The target was a DUF6922 domain-containing protein from the Parcubacteria group, possibly a single domain of it, with this sequence: MQKLPQIFKSILWAHDFDKCDPEKMKKTIIIQALSYGTLDHWNWIRSFYGDAEITNILSSVPMTEIRSKTRALIETIFNFNDWNYAPRGSK

The starting binder was an antibody Fv with these variable domains: VH: DVQLQESGPSLVKPSQTLSLTCSVTGDSITNSMWSWIRKFPGNRLEYMGYVLINGNTVYNPSLKSRISITRDTSKNQYYLDLNSVTTEDTATYYCANGGPRYWGQGTLVTVSA VL: DIVLTQSPATLSVTPGNSVSLSCRASQSVYQSLHWYQQKSHESPRLLIKFIDTLESGIPSRFSGSGSGTDFTLSINSVETEDFGMYFCQQGKTLQLTFGGGTKLEIK

Folding the sequences together gives this model.
């Protein structure tokens, strides 16, 4: 049973933090961390979910879900440059 | 409830291309990542590669020159092509969903002259 | 890439006794270490995810522990349906890898 570190409370302000389940809320947690988090948030999601799952989540969302100022760093750290400007299901 | 089923030949000759199909029911293949994994006769498992939600692929470097994973979202199927097979490619081939959580039944492919 | 070394290769046990299976990673995989069971003539199934979280429907006699590079799967009071192969798998890197497996067999 794994709980989110308290540092996530400030970036999950729209949720009841004590009820946040890292498995059920994986996509929200990753997107919020990558857009609004500190390096500590980034380190935690990489340690917990792994780069493969983070990359898969990035490939599932429109580019605009990620703040533009963090996209370059994401590209470098995750070796990800295939941003999705369209809804899921692109072939 | 997601179900996966492999189909394709059980016997392939050396130097030919091994081609397998995974048919998925219970979810759209655009909603997850999908893998090909094989188990060798000595019980060793190998991740061969996977396709991401956006359709891009990640391949095991040891196979990168020979492997292709594609999908057809209209048929809800994804495919494995492994070129230039040898007897060392004899294995049970699985398709799998996620990291993986759901597995197909597996199909034994023998590479023999 | 990350190499996962499982030991022992084969473990013989009398039903009712408890066992521990080892998985060692060549570099830290943090929390991204998962365990699978494969019985004869079946597909693998996920037992434990993220080191210590049981997958839904898995009996509580299974547990996981460890950190960083050293991980353990424990089976408390082994039952006859538990015999088969056990694999660890890391999800930390893009190149996903499995351990070599441990065969759990009846003594």

Residues of the binder's heavy and light chains carry the prefixes H: and L:, and target residues carry none. Numbering runs sequentially along each chain and follows no antibody scheme. All structures were computed, as was every judgment that a change strengthened, weakened or maintained binding; nothing was measured.

The site centered on two helical stretches of the target, one containing Ser47 and Phe48 and the other running from Asp51 to Ser60, flanked by the loop residues Glu23 and Asp82. In the starting model, CDR-L1 and CDR-L2 lay against the first stretch, and CDR-L3 met the beginning of the second. The heavy chain gathered around the target's Asn56, with CDR-H2 reaching on to Asp82. Each mutant was made from the running best, initially this starting design, and compared with it.

The first mutant had arginine in place of H:Asn56, in CDR-H2, and asparagine in place of L:Ser32, in CDR-L1. It scored above the starting design and became the running best. The hydrogen bond from H:Asn56 to Asp82 gave way to a salt bridge. L:Ser32 had hydrogen-bonded to the backbone of Phe48, whereas the longer asparagine, whose amide can donate two hydrogen bonds, reached the backbones of both Phe48 and Tyr49. Elsewhere, L:Phe50 gained contact with Gln2, L:Lys92 lost its salt bridge to Asp51, and L:Gln31 lost a backbone hydrogen bond to Ser47. Either change could have supplied the net gain.

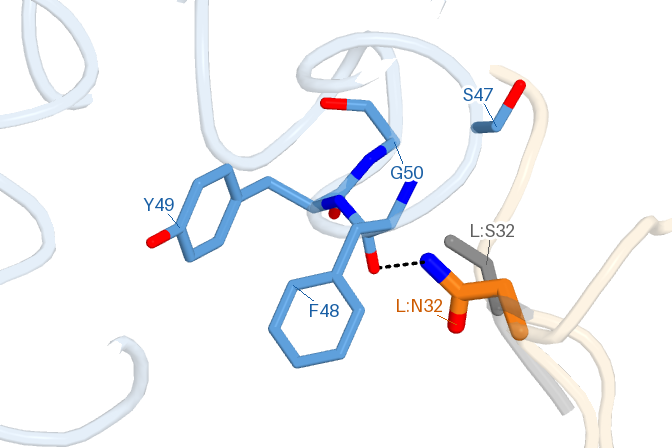
Asparagine in place of L:Ser32 beside Ser47, Phe48, Tyr49 and Gly50, with the old side chain gray, the new one orange and the target's residues blue. Each close-up shows one of several predicted models, with close polar atoms joined by dashes; a bond that most other predictions lack is treated as absent in the text.

Threonine in place of H:Tyr50, combined with tyrosine in place of L:Phe50, scored far below the running best. H:Tyr50, in CDR-H2, had rested against Ala52, and L:Phe50, in CDR-L2, had lain against Gln2, Glu23 and Phe48. The mutant could not be placed reliably on the target, so its contacts were unknown. Losing a large ring on the heavy chain or adding a hydroxyl to a packed ring on the light chain might each have been responsible.

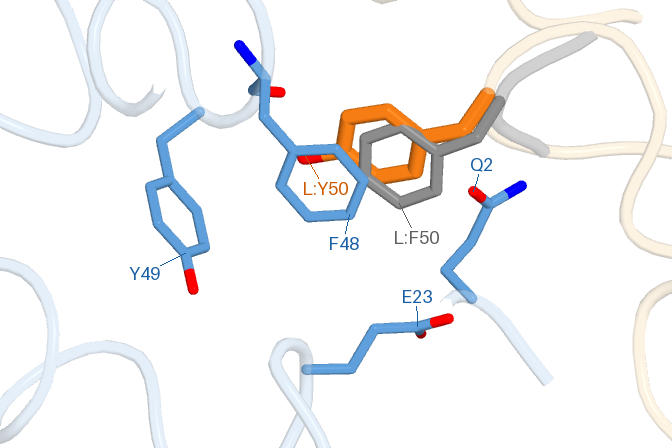
Tyrosine in place of L:Phe50, laid onto the earlier design's pose, with Gln2, Glu23, Phe48 and Tyr49.

The next mutant carried threonine in place of L:Tyr30 and phenylalanine in place of L:Asn32, both in CDR-L1. It too scored far below the running best, and gave no dependable model of the complex. The tyrosine had covered Ser47, while the asparagine had bonded to the target's backbone. Phenylalanine is bulky and its side chain cannot make such bonds, which was a plausible cause, although the smaller residue at position 30 may also have contributed.

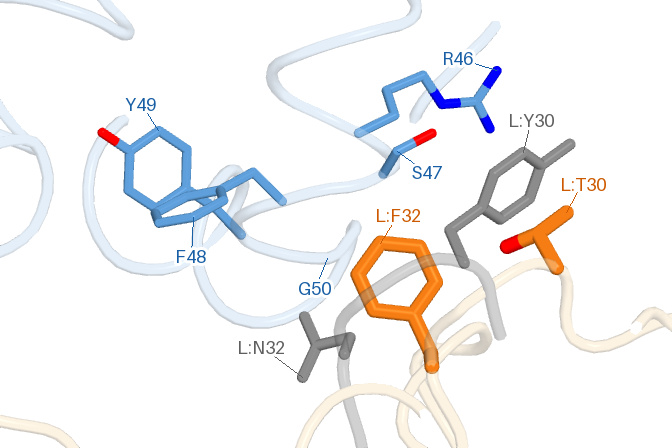
Phenylalanine in place of L:Asn32 and threonine in place of L:Tyr30, with target residues Arg46 through Gly50.

With aspartate in place of L:Asn32 as its only change, a mutant scored far below the running best and had no trustworthy binding pose. Aspartate is nearly the same shape as asparagine, but it is negatively charged and cannot ordinarily donate a hydrogen bond. The backbone at Phe48 and Tyr49, near the end of a helix, probably presented carbonyl oxygens, which would welcome an amide and repel a carboxylate. A need for a donor fitted all the residues seen here: serine and asparagine have one, and phenylalanine and aspartate do not.

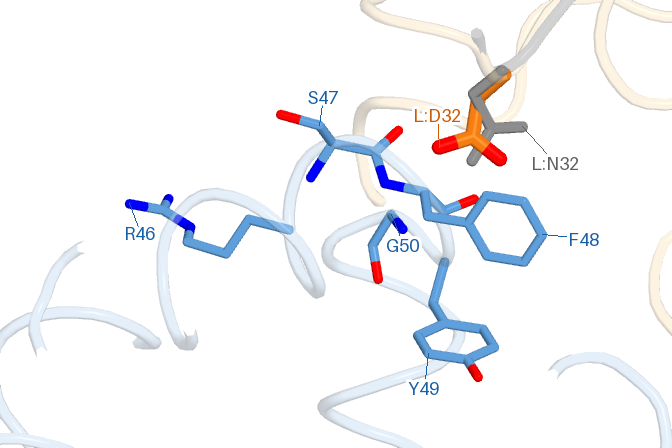
Aspartate in place of L:Asn32, laid onto the earlier design's pose, with target residues Arg46 through Gly50.

Valine in place of H:Ile53 was paired with glutamine in place of L:Tyr30, and the pair scored far below the running best. H:Ile53, in CDR-H2, had touched Asn56 and Ser60 and hydrogen-bonded to Asn56 through its backbone. Valine would shorten that side chain, while glutamine would remove the ring from Ser47. The position of the Fv was too uncertain to show which mattered, but both mutants lacking L:Tyr30 had now fared badly.

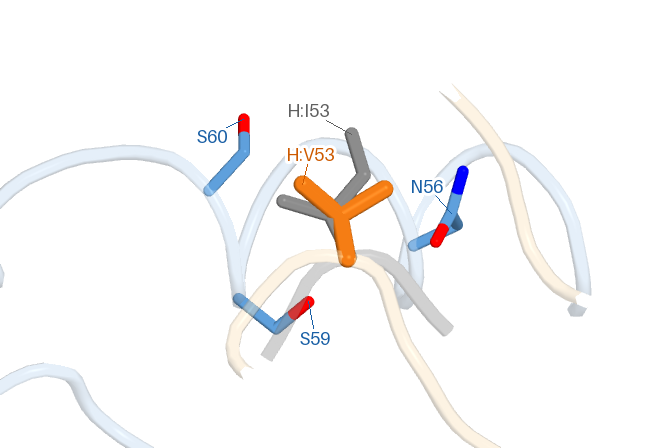
Valine in place of H:Ile53, with Asn56, Ser59 and Ser60.

Another mutant placed two changes in CDR-H2, isoleucine in place of H:Tyr50 and glutamine in place of H:Ile53. Its score fell far below that of the running best, and no convincing complex emerged. The changes took the aromatic ring away from Ala52 and put a polar side chain where a hydrophobic one had met Asn56 and Ser60. This comparison could not separate their effects.

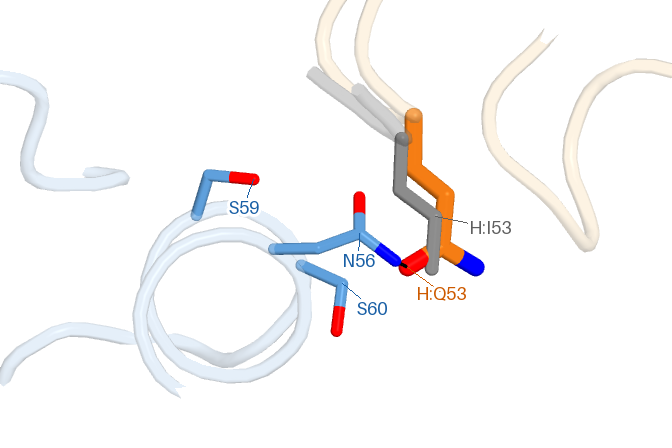
Glutamine in place of H:Ile53, with Asn56, Ser59 and Ser60.

Glutamine in place of H:Arg56 scored about level with the running best, and the arginine was retained. Glutamine still touched Asp82 but could not form the salt bridge, and a few light-chain contacts shifted. The charge pair therefore seemed to add little to predicted binding, as is common where water competes for both partners. This pointed toward L:Asn32 as the source of the first mutant's gain, without proving it.

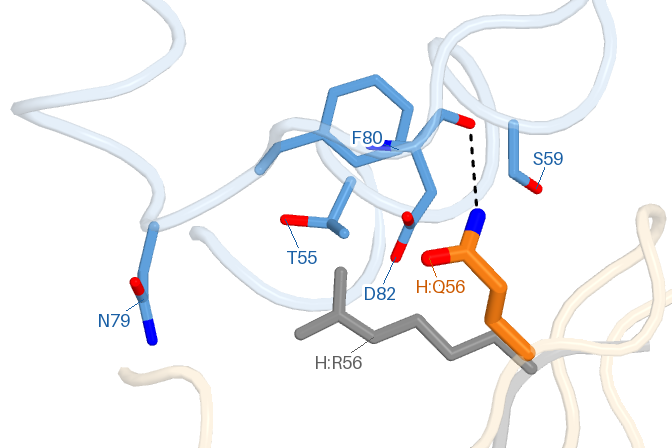
Glutamine in place of H:Arg56, with Thr55, Ser59, Asn79, Phe80 and Asp82.

A mutant with serine in place of H:Met33 and leucine in place of L:Val29 scored far below the running best. The methionine, in CDR-H1, had lain against Asn56, whereas the valine, in CDR-L1, had only grazed Ser47. No reliable pose was found. Serine may have left a gap beside Asn56, or the larger leucine may have distorted the loop carrying L:Tyr30 and L:Asn32.

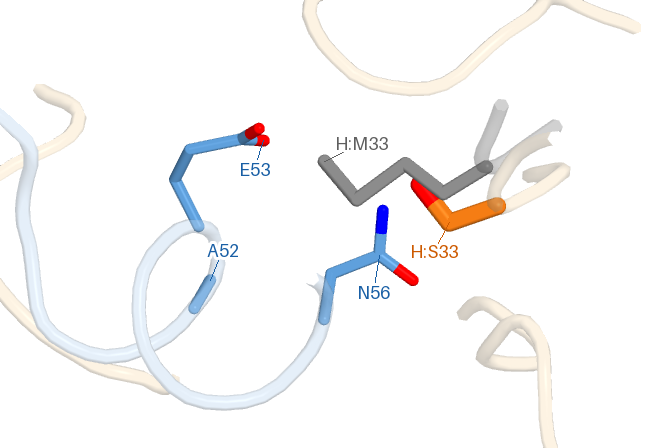
Serine in place of H:Met33, with Ala52, Glu53 and Asn56.

Isoleucine in place of L:Lys92, in CDR-L3, scored above the running best and was carried forward. The lysine, no longer paired with Asp51, had been lying against Ser47 and the positively charged Arg46. Isoleucine kept the contact with Ser47 and the backbone-to-backbone hydrogen bond with Asp51 but no longer touched Arg46, and nearby L:Leu94 gained contact with Asp51. The likely benefit was the removal of a positive charge from beside another, at no cost to the backbone bond.

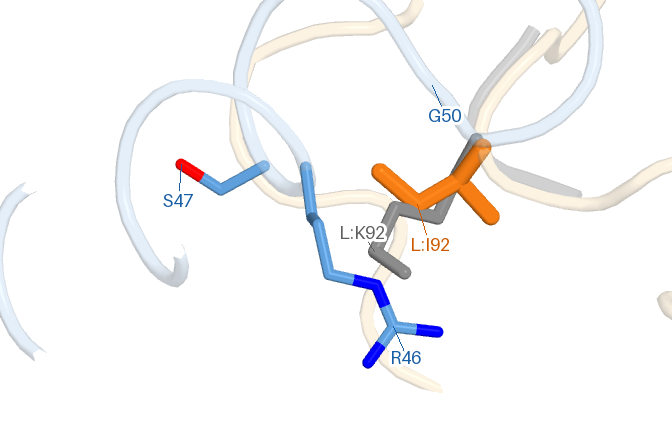
Isoleucine in place of L:Lys92, with Arg46, Ser47 and Gly50.

Alanine in place of H:Leu52 sent the score far below the running best. This CDR-H2 leucine had spanned Thr55, Asn56 and Ser59, along one face of a target helix, and without it the complex could not be modelled with confidence. A methyl group could hardly cover the same surface. Since the change was made alone, it marked the leucine as important, probably as a hydrophobic support against the helix.

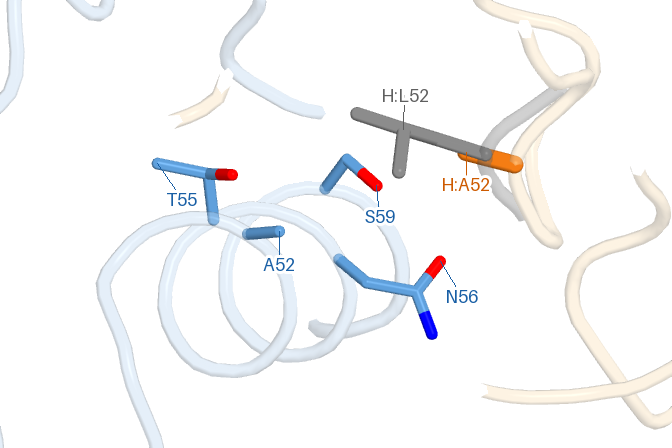
Alanine in place of H:Leu52, with Ala52, Thr55, Asn56 and Ser59.

The mutant with tyrosine in place of L:Gln31, in CDR-L1, scored above the running best and replaced it. Glutamine had touched only Phe48. Tyrosine lay against Gln2, Ser47 and Phe48, and its backbone regained the hydrogen bond to the backbone of Ser47 seen in the starting design. The broad, rigid ring apparently filled this part of the site better than a flexible amide side chain, and may have helped seat the loop.

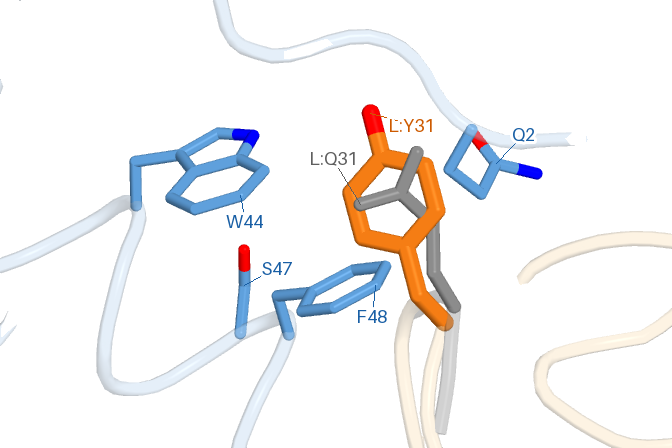
Tyrosine in place of L:Gln31, with Gln2, Trp44, Ser47 and Phe48.

Glutamine in place of H:Ile53 was then combined with asparagine in place of L:Asp52, in CDR-L2. This mutant scored above the running best, and both changes were kept. Glutamine preserved the contacts with Asn56 and Ser60 and the backbone hydrogen bond to Asn56; it lost a backbone bond to Ser59 but added a side-chain bond to Asn56. L:Asp52 had only brushed Met1, whereas asparagine hydrogen-bonded to Gln2, as did the backbone of L:Phe50. Both new amides thus found amide-bearing partners, and neither could be given sole credit. The earlier setback with H:Gln53 now looked more likely to have come from the accompanying loss of H:Tyr50, although the background had also changed.

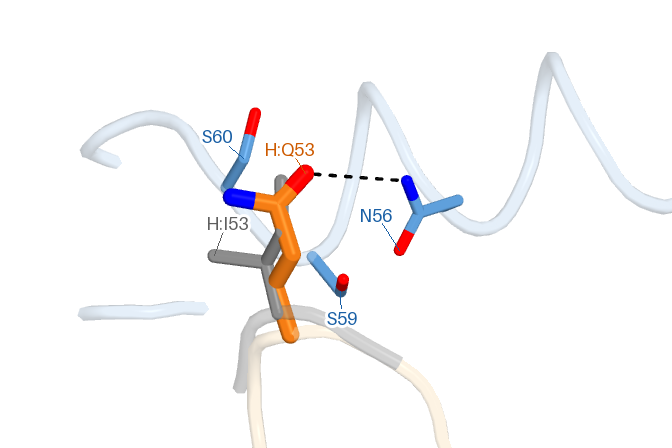
Glutamine in place of H:Ile53, shown with the target's Asn56, Ser59 and Ser60.

Arginine in place of L:Gly91, together with leucine in place of L:Ile92, scored below the running best. Leucine made the same contacts as isoleucine, and arginine, like glycine, only skirted Tyr49, Gly50 and Asp51, forming no salt bridge. Meanwhile L:Asn32 exchanged its hydrogen bond to the backbone of Tyr49 for one to the backbone of Ser47. The added bulk in CDR-L3 may have nudged that asparagine, but the contacts did not identify which change was at fault.

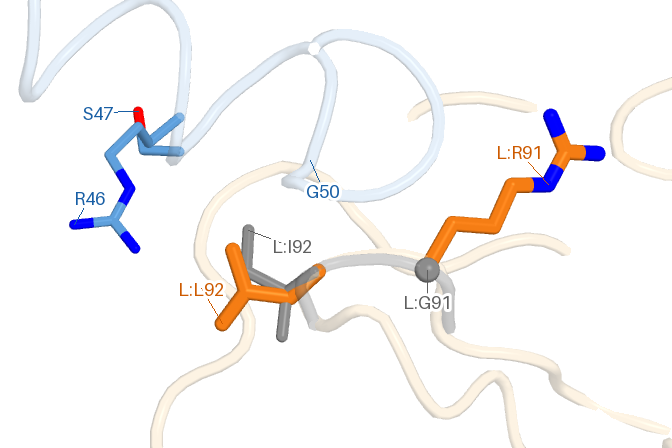
Leucine in place of L:Ile92 and arginine in place of L:Gly91, with Arg46, Ser47 and Gly50.

Threonine in place of H:Ser32, in CDR-H1, scored about the same as the running best and was not adopted. Both residues made only marginal contact with Asn56, so the extra methyl group apparently had little to gain or disturb.

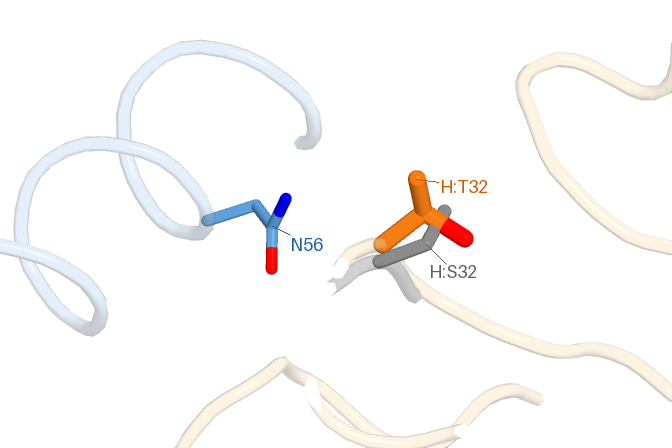
Threonine in place of H:Ser32, with Asn56.

With phenylalanine in place of H:Tyr50, the mutant scored below the running best. The ring still rested on Ala52, and H:Met33 picked up a contact with Glu53, so the contacts did not explain the decline. The missing hydroxyl may have had a role within the antibody itself. Still, this mutant fared less badly than the two double mutants that had removed the ring.

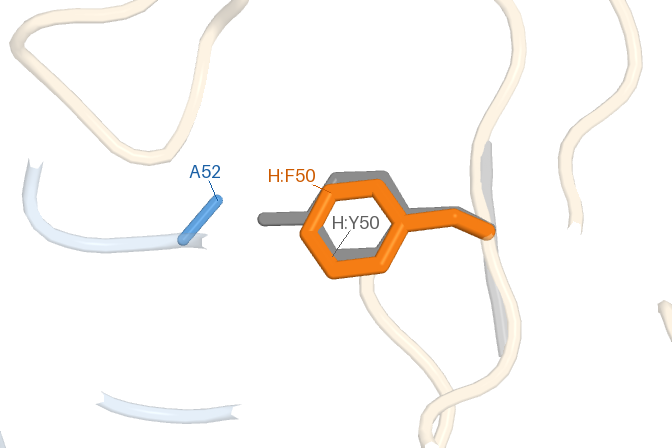
Phenylalanine in place of H:Tyr50, with Ala52.

Threonine in place of H:Leu52 and threonine in place of L:Tyr30 together scored far below the running best. H:Thr52 kept contact with Asn56 but lost Thr55. L:Thr30 still touched Ser47 and added a hydrogen bond to its backbone, yet L:Tyr31 lost its backbone bond to that residue and L:Ile92 lost contact with it. H:Asn54 also traded a hydrogen bond to Asp82 for bonds to Ser59. The new polar contacts seemingly could not make up for shrinking two large side chains, in keeping with earlier results at both positions.

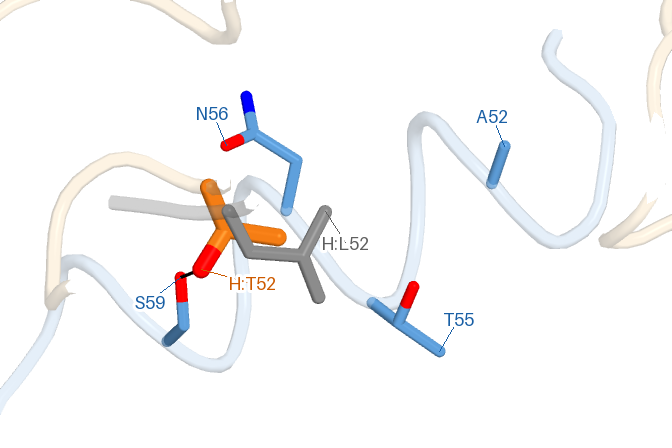
Threonine in place of H:Leu52, with Ala52, Thr55, Asn56 and Ser59.

The best design overall carried H:Gln53, H:Arg56, L:Tyr31, L:Asn32, L:Asn52 and L:Ile92. It scored far above the starting design, and its interface was predicted with confidence. Its sequences were: VH: DVQLQESGPSLVKPSQTLSLTCSVTGDSITNSMWSWIRKFPGNRLEYMGYVLQNGRTVYNPSLKSRISITRDTSKNQYYLDLNSVTTEDTATYYCANGGPRYWGQGTLVTVSA VL: DIVLTQSPATLSVTPGNSVSLSCRASQSVYYNLHWYQQKSHESPRLLIKFINTLESGIPSRFSGSGSGTDFTLSINSVETEDFGMYFCQQGITLQLTFGGGTKLEIK

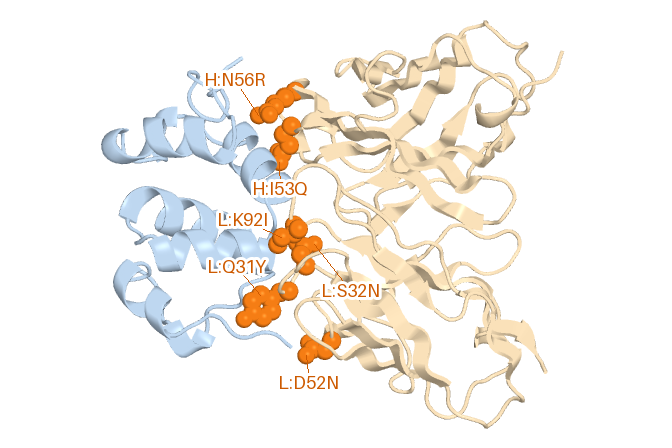
The whole final complex, with the target pale blue, the binder pale orange and the side chains that differ from the start as orange spheres.

The predictions favored a binder that covered both helical stretches with large side chains and placed neutral amides at polar partners. Around Ser47 and Phe48, they favored tyrosine at L:31, a small hydrogen-bond donor such as asparagine at L:32, and uncharged isoleucine at L:92. L:Tyr30 and L:Phe50 also appeared worth keeping, though neither was changed alone. Along the second helix, they favored leucine at H:52 and tyrosine at H:50, with H:Met33 retained beside Asn56. Glutamine at H:53 and asparagine at L:52 were favored as a pair, bonding to Asn56 and Gln2, while H:56 accepted either arginine or glutamine opposite Asp82. The features to avoid, according to the predictions, were a negative charge facing the backbone of Phe48 and Tyr49, a positive charge beside Arg46, loss of the hydroxyl or ring at H:50, and small replacements for the leucine that lay along the helix.